Designing a minibinder for a LytR/AlgR family response regulator

The starting design is a helical minibinder of 93 residues, with no reliably predicted position on its target, a LytR/AlgR family response regulator transcription factor from Phocaeicola coprophilus. All structures and binding effects described here are computed, not measured.

Target sequence: MPSGSVEVPSASPVFTEESITLKVGYKSTNVKLKDILYIESMDNYVRIYLPERQCIMSQTSMKNIQELLPEGKFTRVHKSFLVPVHRIASHTSKEITLYGGIRIPVGRSYSKELKIILPEV

Starting binder: DEDKYFYALQEMQNVLKKLGKEGNEDFKEALNEINEIIQKARSIKELMEKIMEYFEKVEKVVKKNKGADKELLKKLYEVMEEMRKEYKKYLNQ

Modelled complex:
Amino acid sequence: MPSGSVEVPSASPVFTEESITLKVGYKSTNVKLKDILYIESMDNYVRIYLPERQCIMSQTSMKNIQELLPEGKFTRVHKSFLVPVHRIASHTSKEITLYGGIRIPVGRSYSKELKIILPEV
Amino acid sequence: DEDKYFYALQEMQNVLKKLGKEGNEDFKEALNEINEIIQKARSIKELMEKIMEYFEKVEKVVKKNKGADKELLKKLYEVMEEMRKEYKKYLNQ
Repeated sequence: MPSGSVEVPSASPVFTEESITLKVGYKSTNVKLKDILYIESMDNYVRIYLPERQCIMSQTSMKNIQELLPEGKFTRVHKSFLVPVHRIASHTSKEITLYGGIRIPVGRSYSKELKIILPEV
Repeated sequence: DEDKYFYALQEMQNVLKKLGKEGNEDFKEALNEINEIIQKARSIKELMEKIMEYFEKVEKVVKKNKGADKELLKKLYEVMEEMRKEYKKYLNQ
């Protein structure tokens, strides 16, 4: 008998936590959380910014998007912007800078919450 | 309809990405311009208008690069035609 059936596939330990499913047009698209640079609302859509300057459009609200995302991994910094916490390189009360130099405004009503989430900066 | 338009736009992005990965700088540039339009548009109307204006340049890129993957080029034409059809409907509503 082989002393380790190490060939048993490990089918599913955390893969669903690494992605969300979004509506793009009339169909669903899977988006990996690690690939999301930031999220911006426009009209009744959100723009999901991805690496390589890719951007997808989903017809949903910022509230719905926030409910799909894991707790503590994304923070809303503006009525129109939702960002992954791990991509924030620096911040002030008026602006955050993501790794890569992207600058995103902080809404007046969001600056208190941002200081709580990012107290060391 | 906007739903069909935006699904086809995502398909167009995917096809251009695959064509660009074959080392073709023209398709990489086309994808970058499409993505820039999506990022800069301030309304759905502006987004559609700017994308449709860019289609003439995409067609020129395809004609210059007829040696690219034929199945991908066929898909590109199919998604562009779907987007034209849905844009005309959008304009006439």

Each round makes substitutions in the incumbent, the best binder so far, and compares the result with it.

Binder loop residue R42 has no assignable contacts yet. Is the target predicted to be bound less tightly after R42L? Yes, less tightly. Trading a charge for a hydrophobic side chain leaves the placement uncertain, so no contact explains the decline.

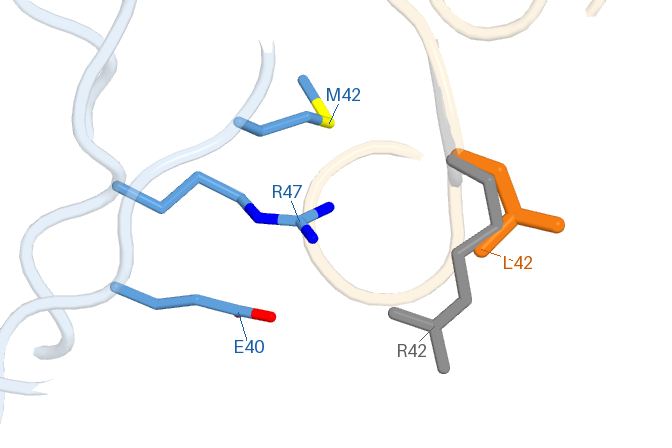
R42L near target E40, M42 and R47, with the old side chain gray, the new one orange and target residues blue. Each close-up shows one of several predicted models, with close polar atoms joined by dashes; only those that persist from model to model count as bonds in the text.

Q10 and K17, in the binder's first helix, also lack known partners. Do Q10I and K17L together make a better, worse or equivalent binder? A worse one, by prediction. The binder remains unplaced, and the loss cannot be assigned to either substitution alone.

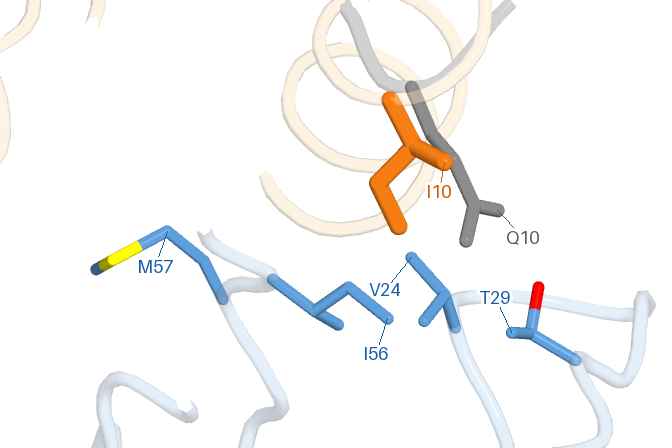
Q10I with target V24, T29, I56 and M57.

Should K17R alone, at that same unplaced lysine, be expected to keep, gain or lose binding? It is likely to keep it. No definite pose emerges, and retaining a long, positive side chain plausibly changes little. The starting design stays the incumbent.

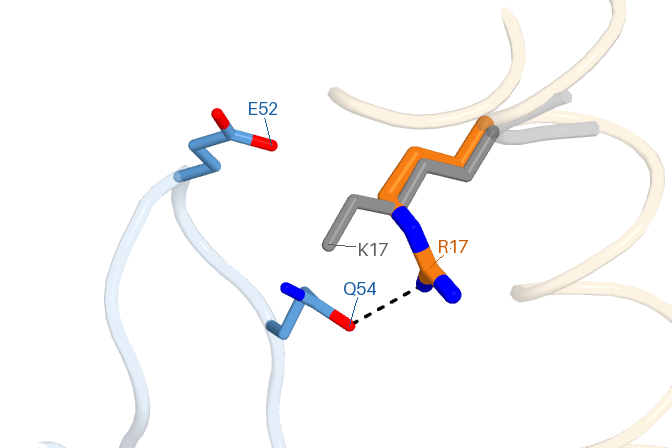
K17R with target E52 and Q54.

D3 lies early in the first helix, without established contacts. How does D3E rate for predicted binding? Neutral, most likely. The acid grows by one carbon, the placement stays unresolved, and the substitution is not kept.

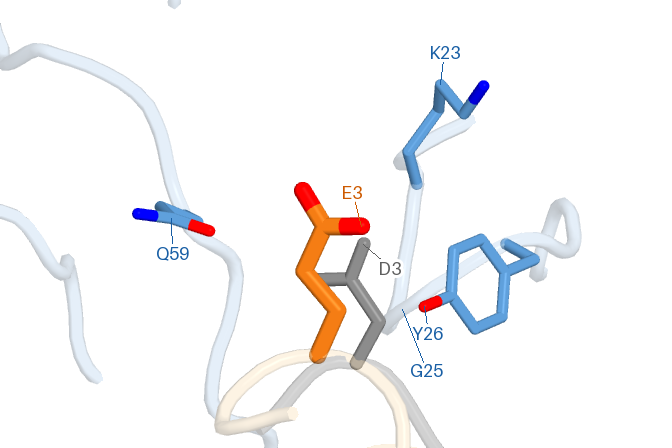
D3E with target K23, G25, Y26 and Q59.

Q39, in the second helix, has no known partner either. Is it true that Q39R would leave binding unaffected? No, predicted binding rises, and this variant becomes the incumbent. The binder now has a definite pose. R39 lies against target Y49, R53 and C55, while its backbone hydrogen-bonds to target R47 and Y49. Arginine's length and flat tip may help it settle against this patch.

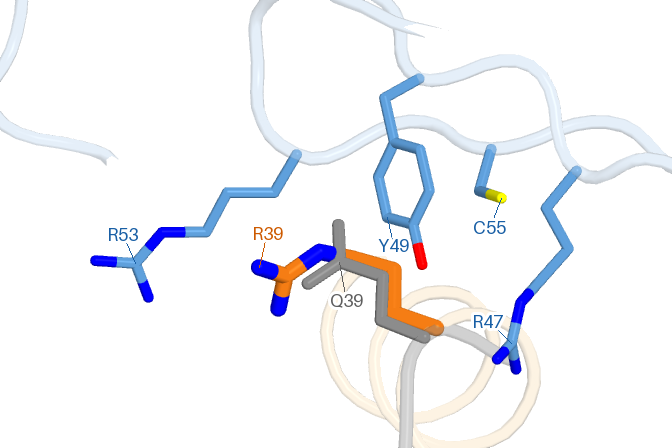
Q39R with target R47, Y49, R53 and C55.

In this pose, F6 of the first helix rests on target Y45 and M57. Is the F6L variant a weaker or stronger partner? Weaker, the prediction suggests, and the pose becomes uncertain again. Leucine is hydrophobic too, but probably cannot replace the broad ring between a tyrosine and a methionine.

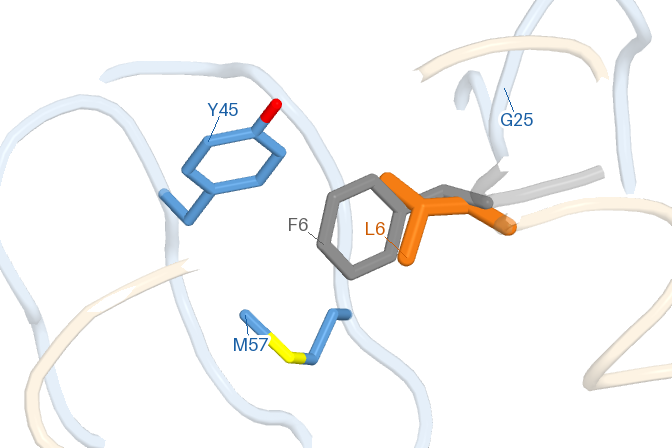
F6L with target G25, Y45 and M57.

I38, in the second helix, touches target C55 and M57, and its backbone hydrogen-bonds to target R47. Is a looser hold expected after I38Y? Yes, looser, with no dependable placement. A rigid ring with a polar tip may be too bulky for this spot.

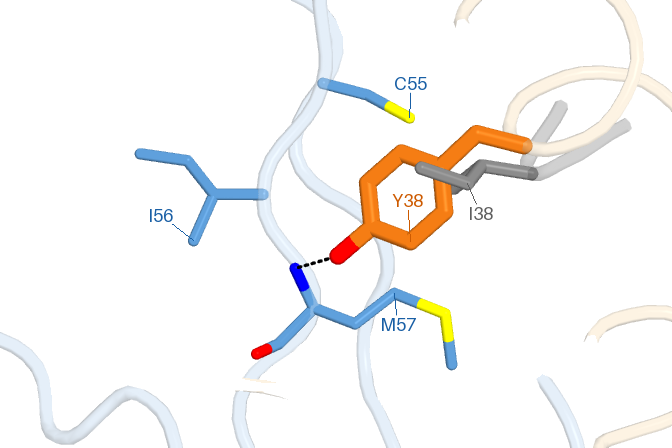
I38Y with target C55, I56 and M57.

Y7, in the first helix, leans on target Y26 and K27. Does Y7K give a better, worse or equivalent binder? A far worse one, as modelled, and the pose is lost. A likely cause is the positive charge brought next to target K27.

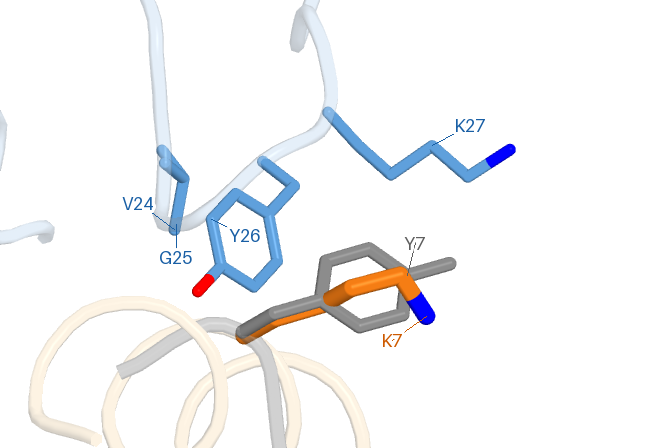
Y7K with target V24, G25, Y26 and K27.

D3 now sits against the target's G25 and Y26 loop. Would D3I be expected to keep, gain or lose binding? It is likely to lose it, and the binder can no longer be placed reliably. The branched side chain may fit the loop poorly or suit the start of a helix less well.

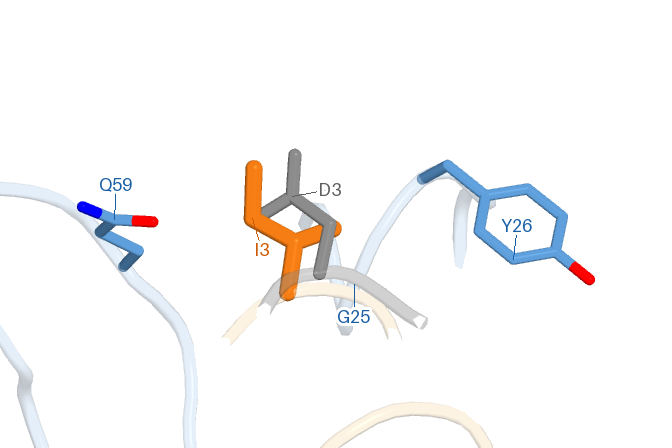
D3I with target G25, Y26 and Q59.

R39 lies along target Y49, R53 and C55, with backbone bonds to target R47 and Y49. How should R39I be rated? Most likely harmful to predicted binding. The pose becomes indefinite, as it was with glutamine, suggesting that isoleucine lacks the reach or the charged tip that suits this site.

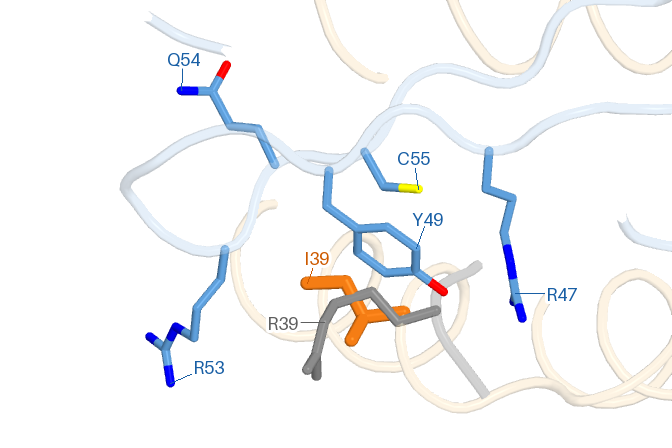
R39I with target R47, Y49, R53, Q54 and C55.

I38 still meets target C55 and M57, its backbone bonded to target R47. Would I38M leave binding unaffected? No, computed binding rises, giving a new incumbent. M38 keeps the backbone bond and the C55 contact, though not the one with M57, and binder E36 now touches target R53. A flexible, unbranched chain may adapt to this space better than isoleucine or tyrosine.

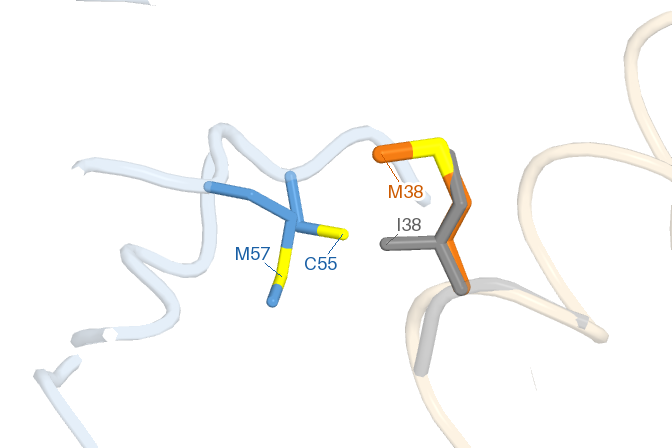
I38M with target C55 and M57.

Binder L47, in the third helix, rests on target M57. Does L47R make a weaker or stronger partner? A much weaker one, by prediction, with no settled pose. Arginine probably spoils a hydrophobic contact, and it may also be repelled by the target's own R47.

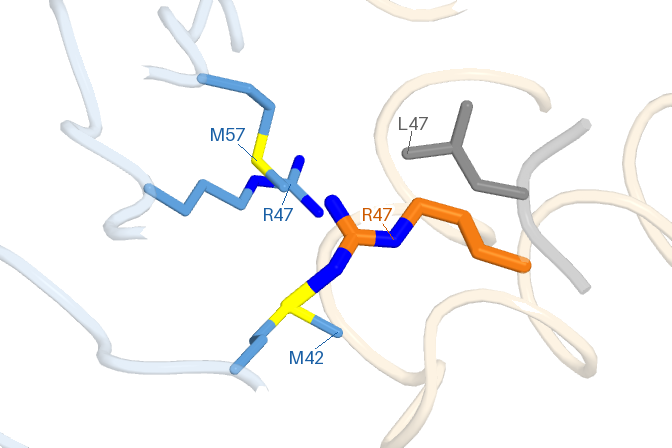
Binder substitution L47R with target M42, R47 and M57.

D3 continues to touch target G25 and Y26. Is the target expected to be held less tightly after D3P? No, more tightly, and the proline is carried forward. It touches the same two residues, while binder E36 loses its contact with target R53, so the contacts do not explain the gain. Proline often suits the first turn of a helix and may steady it in a way that the acids and isoleucine do not.

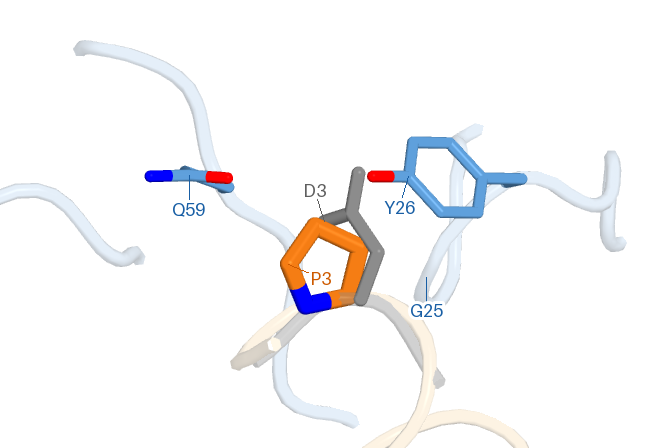
D3P with target G25, Y26 and Q59.

N35, in the second helix, only grazes target E52, R53 and Q54. Is the N35S variant better, worse or equivalent? Worse, in the model. Serine brushes R53 and Q54 but no longer reaches E52, so shortening the side chain probably thins an already sparse contact.

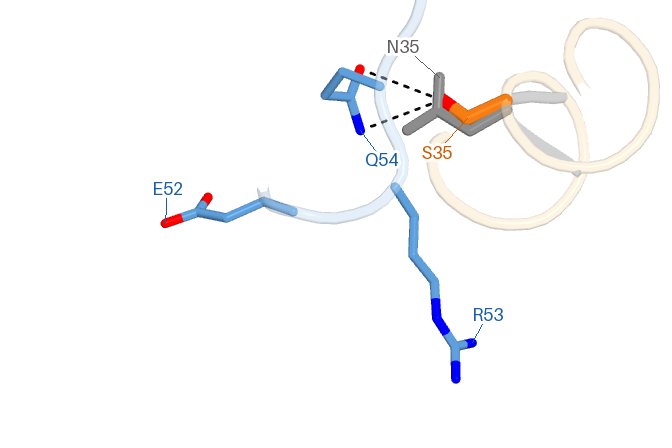
N35S with target E52, R53 and Q54.

In the present incumbent, Y7 rests on target K27. Is Y7E expected to keep, gain or lose binding? It is likely to gain, and it becomes the incumbent. E7 still lies against K27 and adds a hydrogen bond to the backbone of target Y26. With lysine disfavored and glutamate favored, the site seems to prefer a negative hydrogen-bond acceptor, although no salt bridge is seen.

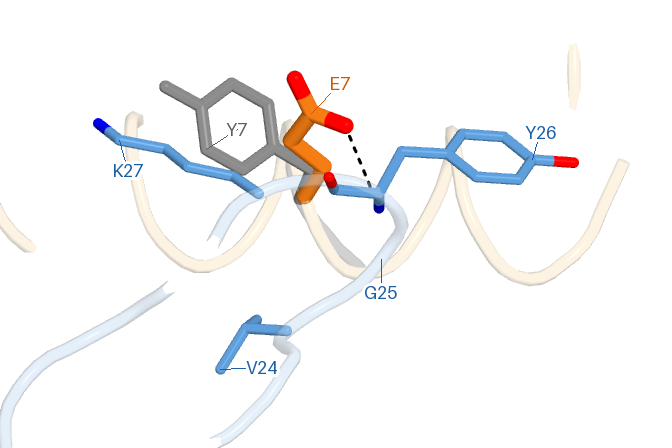
Y7E with target V24, G25, Y26 and K27.

N35 now lies against target R53 and Q54, while E78, in the fourth helix, has no lasting target contact. How do N35Y and E78K rate together? Most likely beneficial to predicted binding, and both are kept. Y35 spreads across target Y49, R53, Q54 and C55, whereas K78 finds no steady partner. Binder E7 gains contact with target G25, and binder Q13 meets target Q54, bonding to it through its own backbone. Binder Q10 loses a hydrogen bond to target T29, and R39 loses both backbone bonds. The ring's wider coverage is a plausible cause and fits the setback with serine, but neither substitution is tested alone.

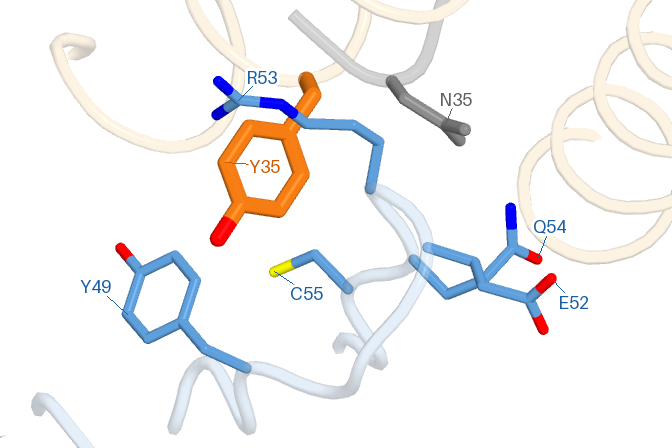
N35Y with target Y49, E52, R53, Q54 and C55.

This incumbent is the best design overall, carrying D3P, Y7E, N35Y, I38M, Q39R and E78K. It is predicted to bind far better than the start, with a confidently modelled interface.

Final binder: DEPKYFEALQEMQNVLKKLGKEGNEDFKEALNEIYEIMRKARSIKELMEKIMEYFEKVEKVVKKNKGADKELLKKLYKVMEEMRKEYKKYLNQ

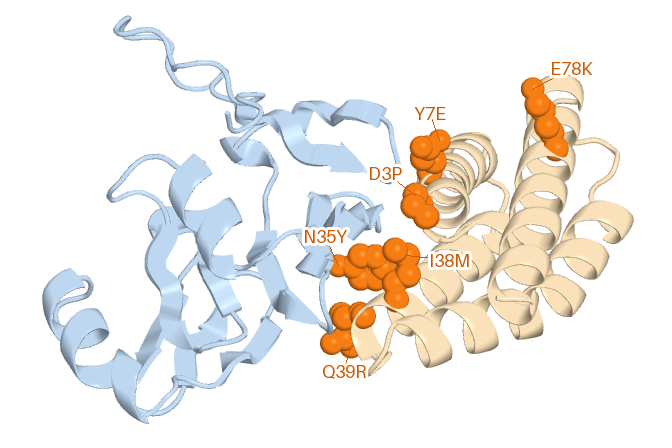
The whole final complex, with the target pale blue, the binder pale orange and side chains that differ from the start as orange spheres.

The predictions favor a binder that covers the target's strands and the loops beside them. At the target's G25 to K27 stretch, they favor proline at binder position 3 and glutamate at 7. Around target M57, they favor hydrophobic side chains of the proper shape: phenylalanine at 6, which also meets target Y45, leucine at 47, and methionine at 38, which touches both C55 and M57 in the final model. Near target Y49 and R53, they favor arginine at 39 and, less certainly, tyrosine at 35. The final model also has salt bridges from binder K17 and K21 to target E52 and from binder E36 to target R53, though their individual worth is not established.

The predictions most strongly disfavor positive charge at binder positions 7 and 47. They also argue against smaller side chains at 6 and 35, tyrosine at 38, isoleucine at 3 or 39 and, on evidence from an unplaced binder, leucine at 42 or the pairing of Q10I with K17L.